Side-chain requirements for a minibinder against a Mycoplasmatota dUTP diphosphatase

A binder at this site on dUTP diphosphatase from Mycoplasmatota has to cover aromatic and aliphatic side chains while accommodating the positively charged residues around them. Nonpolar surface gains from being shielded from water, whereas charged groups resist burial unless they find a partner. The starting design is an 89-residue helical minibinder, and each trial applies one or two script-chosen mutations to the best design so far. All structures and outcomes described here are predicted by computation, and none has been checked by experiment.

Target sequence, which may represent one domain of the enzyme: MNLTEVFEAQKKLDLAFANSIEKTEFLNIKIKMVIALLVELGEFANEVKLFKYWKKDKSINQISMLEEYADGIHFITSIALKNNITSFDIKPIIKYNDFTLQLAYTYQCFTKLFLHHNKRLIKKAYGVYLGLGEIMNIDRDMICTAYAKKNHKNYERIKNNY

Starting binder sequence: GDDDDDDDEEEMKKFLKVNAEFDELLKKKAKEEGFSSEESAEKIGAEVMQQMVDKFLGKDFPALLILIALMAHLSSSDIKEQMEFLVKS

This is the structural model for those sequences.
């Protein structure tokens, strides 16, 4: 999946964040990024609702779902860039066609990033997250559009915080 | 040869087992204690999660972590609805 626009935009955003962050906070960013990634995965899952076997009405707010998905794209793309991964290195991976099983597998891949930030694990984690979105019929154009909206908000936050 | 795929399958089996045990314990506690409000359901959910932590911390911590992460996003109404479903099933 060609996400060159996302990677280029994220690279600029990361440089803007690096210029505004105190040096003492920089040492904790790796752990904080993985925590943020896990939080956004949970918020995406809550908008999709499919893992909630007890609910009868699983209607989805598409706008909210795409916003939470784009938040995850923001963090996993930033992690990928910090490890010299390009969009051409990332391919969607569906291990389980069932959303709930693929979701659990995505959590499994993301939690391994606490221990190891290597290219193989990050490419896999990113690919599995793209596969999770593909199960929800989230295509490249939907990702790029939702990411661009979220990226604008992230720049506004940087400007307002100096 | 992809040793990662074999390890991933084993880890998924552990998670499915931990998740099934959580649901069984939640059902058992819901039946034994009864619940009528979101507050009482949340209290039972917290008790069950504490027992899962006590049992699996140091044994299957990655599987436990995934379970905690999934449960952390549930509202009190979600937990009550889950317990209602489990008791009837």
């Amino acid at each position: 999946m060609n996400l060159t626009e996302v990677f280029e935009a994220q690279k600029k955003l990361d440089l803007a964040f690096a210029n505004s962050i105190e040096k003492t906070e920089f040492l904790n960013i790796k752990i904080k990024m993985v925590i943020a990634l896990l939080v956004e995965l949970g918020e995406f899952a809550n908008e999709v609702k499919l893992f909630k076997y007890w609910k009868k009405d699983k209607s989805i707010n598409q706008i909210s779902m795409l916003e939470e998905y784009a938040d995850g794209i923001h963090f996993i793309t930033s992690i990928a860039l910090k490890n010299n991964i390009t969009s051409f290195d990332i391919k969607p991976i569906i291990k389980y066609n069932d959303f709930t099983l693929q979701l659990a597998y995505t959590y499994q891949c993301f939690t391994k990033l606490f221990l190891h930030h290597n290219k193989r694990l990050i490419k896999k984690a990113y690919g599995v997250y793209l596969g999770l979105g593909e199960i929800m019929n989230i295509d490249r154009d939907m990702i790029c559009t939702a990411y661009a909206k979220k990226n604008h908000k992230n720049y506004e936050r940087i400007k307002n915080n100096y | 040869g992809d040793d990662d795929d074999d390890d991933d399958e084993e880890e998924m089996k552990k998670f499915l087992k931990v998740n099934a045990e959580f649901d069984e314990l939640l059902k058992k506690k819901a039946k034994e204690e009864g619940f009528s409000s979101e507050e009482s359901a949340e209290k039972i959910g917290a008790e069950v999660m504490q027992q899962m932590v006590d049992k699996f911390l140091g044994k299957d911590f990655p599987a436990l972590l995934i379970l905690i992460a999934l449960m952390a996003h549930l509202s009190s109404s979600d937990i009550k609805e889950q317990m209602e479903f489990l008791v009837k099933s």

In the starting model, binder helix 1 lies against target Tyr96, Ala104, Tyr105 and Gln108, and its acidic residues pair with target Lys95, Lys112, Arg120 and Lys124. Helix 3 covers target Tyr107 and reaches the target helix running from Val39 to Asn46. Helix 4 and the loop before it meet the target loop from Phe51 to Lys55.

1. The first trial is E11N/H73I. Binder Glu11, in helix 1, hydrogen-bonds to target Gln108 and forms a salt bridge with Lys112. Binder His73, in helix 3, rests against target Val39, Gly42 and Glu43 and makes a backbone hydrogen bond with Asn46. Binding to the target drops, per the model, and the starting design is kept. Asn11 still touches Gln108 but makes neither polar interaction, while Ile73 trades the histidine's partners for target Phe51. Binder Glu9 also loses target Lys95, which pairs with binder Asp8 instead. Lost polar contacts at either mutated position could explain the decline.

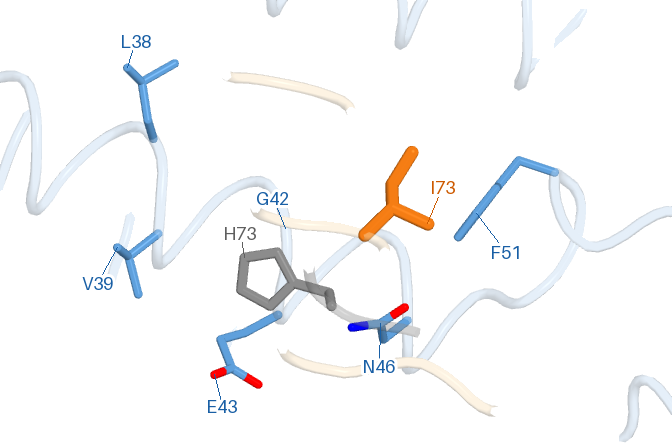
Binder mutation H73I, with the old side chain in gray, the new one in orange, and target Leu38, Val39, Gly42, Glu43, Asn46 and Phe51 in blue. Only one of the repeated predictions is pictured each time, with dashes for its possible hydrogen bonds; the text goes by what most predictions agree on, which may be fewer bonds.

2. L16I/Q82I changes binder Leu16 in helix 1, which only grazes target Leu101, and binder Gln82 in helix 4, which lies against target Tyr53 and Trp54 and hydrogen-bonds to the tyrosine. With this pair, the binder is expected to bind far less tightly, and neither mutation is kept. Ile16 makes fuller contact with Leu101, but Ile82 retains only Trp54, and binder Asp78 loses its salt bridge to target Lys52. Removing the amide that engages Tyr53 is a plausible cause, although the β-branched isoleucine may also suit either helix less well.

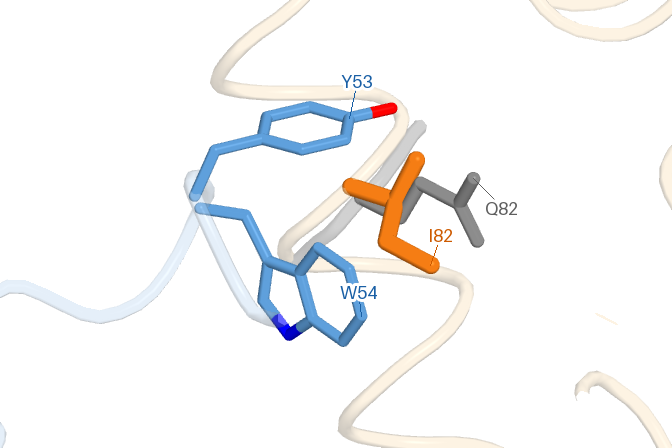
Binder mutation Q82I beside target Tyr53 and Trp54.

3. H73N/K88S replaces the binder histidine facing target Val39, Gly42, Glu43 and Asn46, together with a helix 4 lysine that has no persistent target contact. Predicted binding after these mutations is about the same, so the starting design stays. Asn73 keeps Gly42 and the backbone hydrogen bond with Asn46, and Ser88 finds no partner. A smaller polar residue appears able to do much of the histidine's job, even without touching Val39 or Glu43.

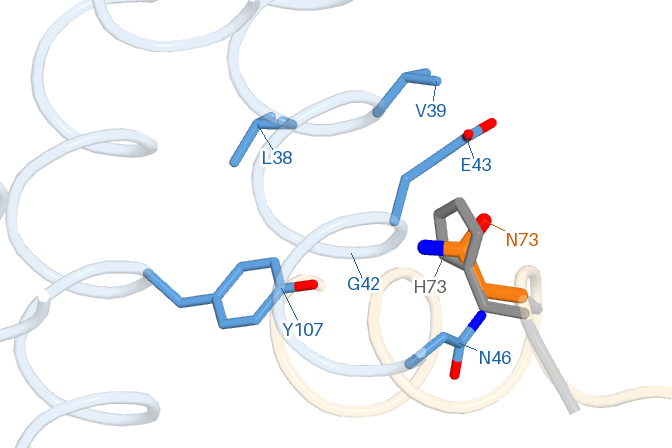
Binder mutation H73N with target Leu38, Val39, Gly42, Glu43, Asn46 and Tyr107.

4. A69L enlarges a helix 3 residue whose methyl group touches target Tyr107. Modelled binding rises, and this variant becomes the best design so far. Leu69 keeps Tyr107 and also reaches target Leu38, while the neighbouring binder Leu70 gains contact with target Phe51. The leucine probably fills nonpolar space between the target helices that alanine leaves open.

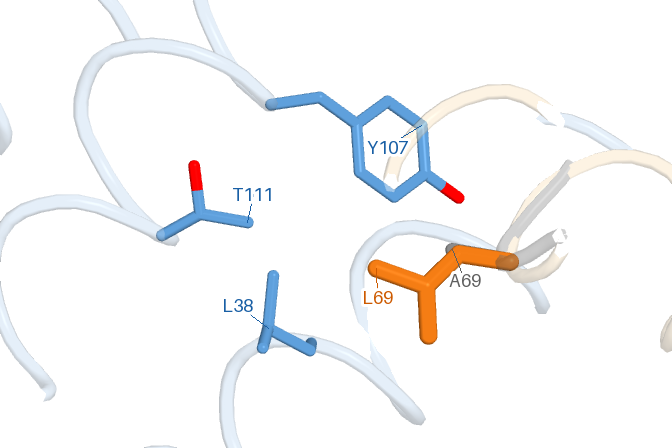
Binder mutation A69L with target Leu38, Tyr107 and Thr111.

5. L74Q alters the binder loop after helix 3, where Leu74 sits against target Phe51 and Trp54. With glutamine here, the binder is expected to bind less tightly, and leucine is retained. Gln74 touches Trp54 but not Phe51, and binder Asp23 and Leu86 no longer pack against target Tyr53. A polar amide is likely a poorer cover for these aromatic rings than a branched hydrocarbon.

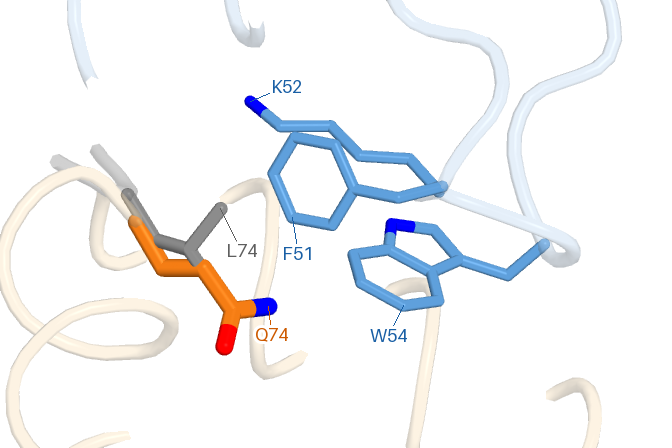
Binder mutation L74Q near target Phe51, Lys52 and Trp54.

6. L16Q/I66F changes binder Leu16, now in contact with target Leu101, and binder Ile66 in helix 3, which lies on target Tyr107 and Gln108. Computed binding after the pair is much weaker, and both are discarded. Gln16 scarcely reaches Leu101, and Phe66 meets target Leu103, Ala104 and Tyr107 while leaving Gln108. Binder Glu11 loses its salt bridge to target Lys112, and binder Leu65 comes away from target Thr111. The bulky ring may disturb its neighbours, but the polar residue at position 16 could also be responsible.

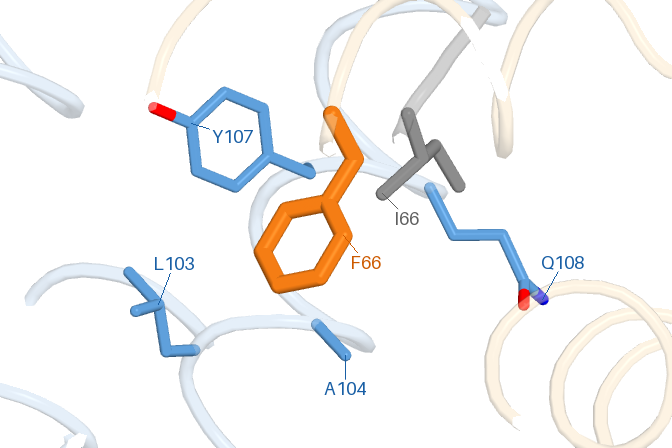
Binder mutation I66F with target Leu103, Ala104, Tyr107 and Gln108.

7. L16F/E81R replaces the binder leucine on target Leu101 and binder Glu81 in helix 4, which touches target Trp54 and forms a salt bridge with Lys55. Binding drops sharply in the model, and the pair is not carried forward. Phe16 still contacts Leu101 and Arg81 still contacts Trp54, but the arginine puts a positive charge near Lys55. Turning attraction into repulsion is a likely cost, though it cannot be separated from the effect of the larger residue at position 16.

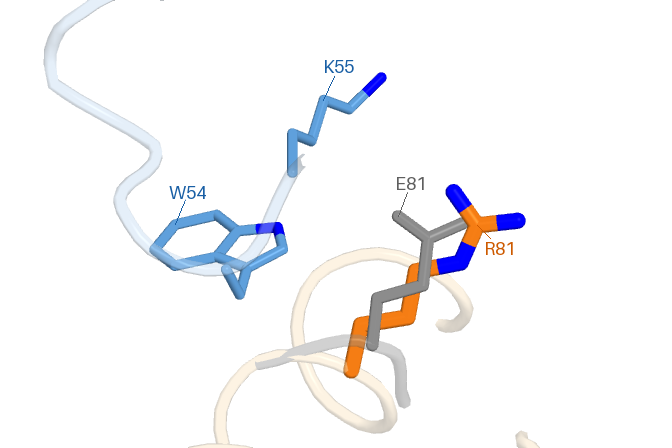
Binder mutation E81R beside target Trp54 and Lys55.

8. D8F/H73Y introduces two aromatic side chains. Binder Asp8, in helix 1, forms salt bridges with target Lys112 and Lys124 and hydrogen bonds with Tyr105 and Gln108, while binder His73 faces the target helix around Gly42. With these mutations, the binder is expected to bind far less tightly, and the A69L design stands. The variant cannot be placed reliably on the target, so its contacts are unknown. Removing a carboxylate from between lysines and crowding position 73 are both possible explanations.

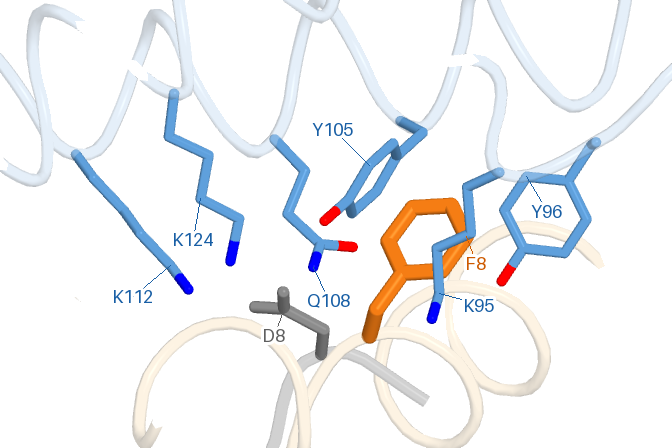
Binder mutation D8F, with the variant laid onto the earlier design's pose, near target Lys95, Tyr96, Tyr105, Gln108, Lys112 and Lys124.

9. L70I/F85Y changes binder Leu70 in helix 3, which touches target Phe51 and Tyr107, and binder Phe85 in helix 4, which lies against target Tyr53 and Trp54. Predicted binding after the pair is stronger, and both join A69L in the best design so far. Ile70 and Tyr85 keep the same partners, but new hydrogen bonds appear from binder His73 to the backbone of target Val39 and between binder Asp78 and target Trp54. A small adjustment in packing may bring these groups into better alignment. Neither mutation can be credited alone.

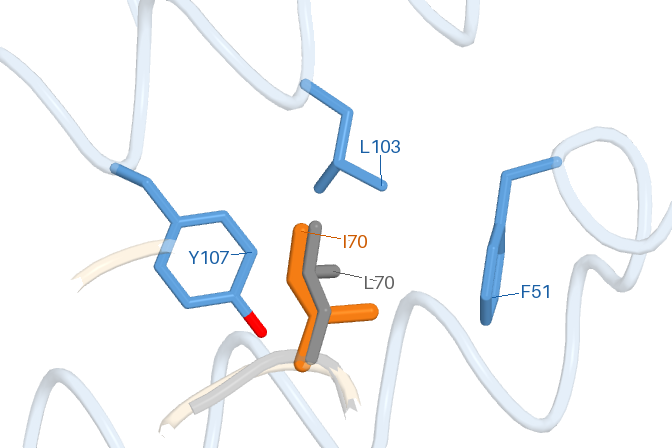
Binder mutation L70I with target Phe51, Leu103 and Tyr107.

10. E9D shortens an acidic residue in helix 1 that pairs with target Lys95. Binding holds roughly steady, per the model, and Glu9 stays. Asp9 preserves the salt bridge and adds a hydrogen bond to target Tyr96. Either acid seems to serve, and the extra bond may do little more than replace one made with water.

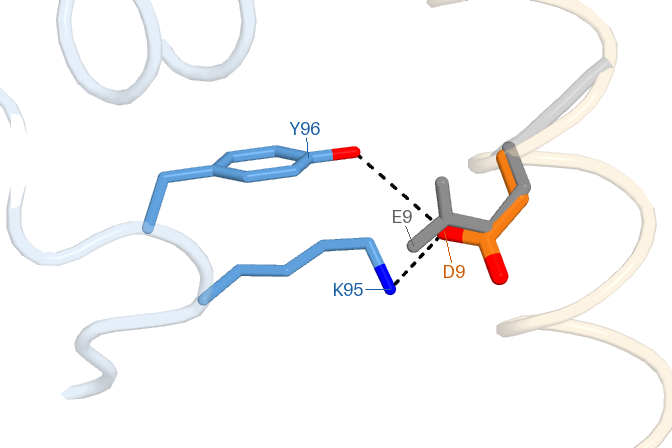
Binder mutation E9D beside target Lys95 and Tyr96.

11. L16M/D78T changes the binder leucine on target Leu101 and binder Asp78 in helix 4, which forms salt bridges with target Lys52 and Lys55 and hydrogen-bonds with Trp54. With this pair, the binder is expected to bind much less tightly, and neither is adopted. Met16 only brushes Leu101. Thr78 remains against Lys52 and Trp54 but makes none of those polar interactions, and binder His73 loses its hydrogen bond to target Val39. Loss of the negative charge beside the target's lysines is probably important, with a possible contribution from position 16.

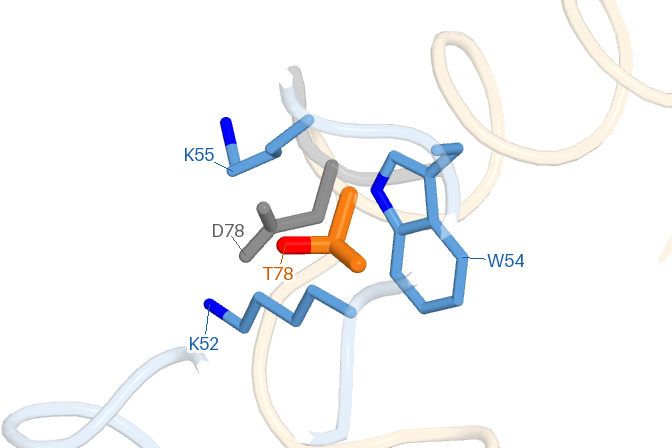
Binder mutation D78T with target Lys52, Trp54 and Lys55.

12. F61P replaces a helix 3 phenylalanine that makes no lasting contact with the target. Computed binding after this mutation is far weaker, and Phe61 is retained. Pro61 has no stable target partner either, but the binder shifts: its Ile66 leaves target Tyr107 and Gln108, and its Ile70 leaves target Phe51. Proline restricts the backbone and lacks an amide hydrogen, so it may distort helix 3. Losing the ring could also weaken the binder's internal packing.

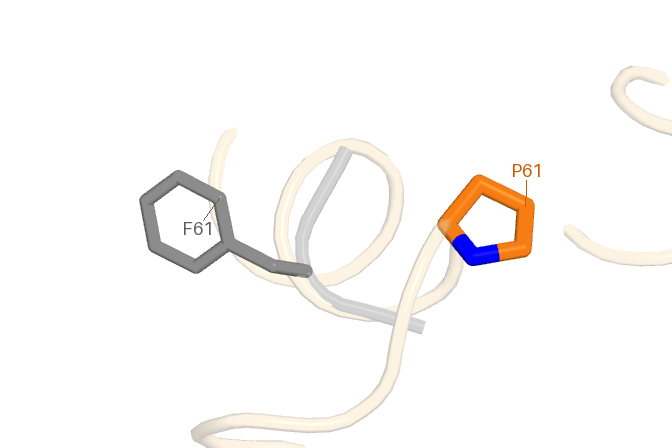
Binder mutation F61P, with the old binder laid onto the new pose and no target residue close enough to be drawn.

13. L16K places a charged side chain where binder Leu16 touches target Leu101. Modelled binding drops, and leucine stays. Lys16 still contacts Leu101, but the salt bridge from binder Asp5 to target Lys95 is lost, as are hydrogen bonds from binder Asp8 to target Gln108 and from binder Asp78 to target Trp54. A charge in this nonpolar setting may unsettle the seating of helix 1. Position 16 thus matters in itself, although its share in the earlier paired trials remains unknown.

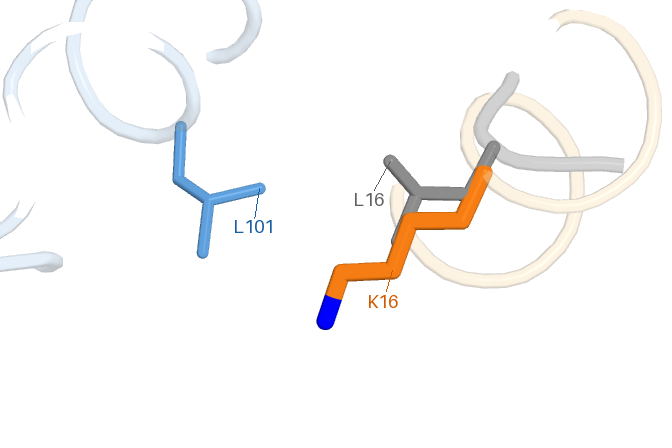
Binder mutation L16K beside target Leu101.

14. G58K adds a side chain at a binder loop position with no regular target contact. With lysine here, the binder is expected to bind about as tightly, and Gly58 is kept. Lys58 also finds no steady partner, presumably because it points into solvent.

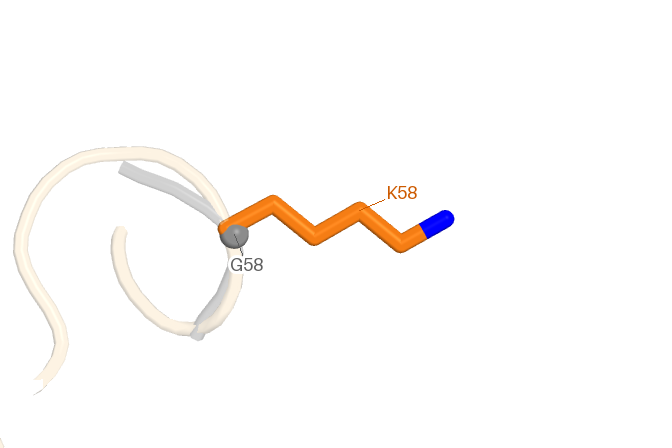
Binder mutation G58K, with no target residue near enough to be drawn.

15. P62I/H73I changes two residues in helix 3. Binder Pro62 has no consistent target contact, whereas binder His73 lies against target Val39, Gly42 and Glu43 and hydrogen-bonds with Val39 and Asn46. Predicted binding after the pair is much weaker, and both are discarded. Ile62 gains no partner. Ile73 keeps Gly42 and the backbone bond with Asn46 and reaches target Phe51, but loses Val39 and Glu43. Binder Leu16 and Ile66 also part from target Leu101 and Tyr107, respectively. As in trial 1, isoleucine may fit position 73 poorly, but replacing the proline could itself alter the helix.

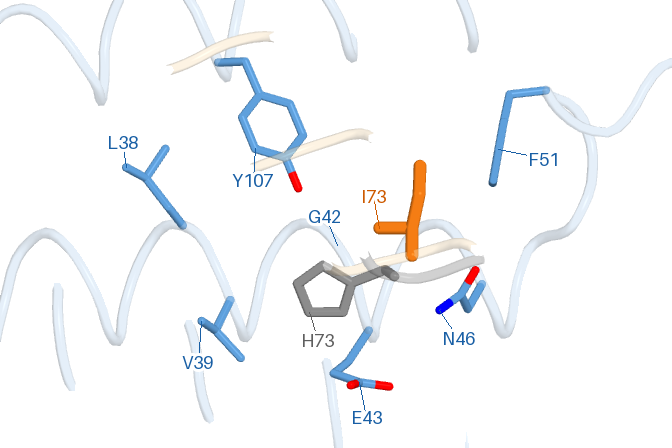
Binder mutation H73I with target Leu38, Val39, Gly42, Glu43, Asn46, Phe51 and Tyr107.

The best design overall comes from trial 9 and carries A69L/L70I/F85Y. It is predicted to bind far better than the starting design, and its interface is modelled with confidence.

Final binder sequence: GDDDDDDDEEEMKKFLKVNAEFDELLKKKAKEEGFSSEESAEKIGAEVMQQMVDKFLGKDFPALLILILIMAHLSSSDIKEQMEYLVKS

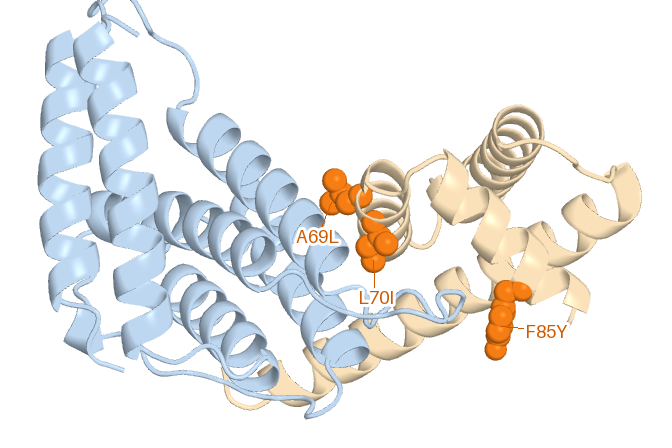
The final complex, with the target in pale blue, the binder in pale orange and the side chains that differ from the start as orange spheres.

For this target, the predictions favor a fitted nonpolar centre flanked by acidic residues. In helix 3, Ile66, Leu69 and Ile70 cover target Tyr107, with Leu69 extending to target Leu38, the only gain traced to a single mutation. Leucine is also favored at binder position 74, against target Phe51 and Trp54, and at position 16, against target Leu101. Binder Gln82 and Tyr85 supply an amide and an aromatic ring for target Tyr53 and Trp54, with Tyr85 supported only in combination with Ile70. Binder position 73 appears to suit a polar residue of modest size, histidine or asparagine. Carboxylates at binder positions 8, 11, 78 and 81 complement the target's lysines, although the evidence for each comes from paired mutations, and position 9 accepts either acid.

The predictions argue against removing or reversing those charges, placing glutamine at binder position 74 or lysine at 16, and, less certainly, introducing large aromatic rings at 66 or 73. Lack of target contact does not make a position free to change: binder positions 58 and 88 appear tolerant, but proline at 61 is predicted to displace the binder.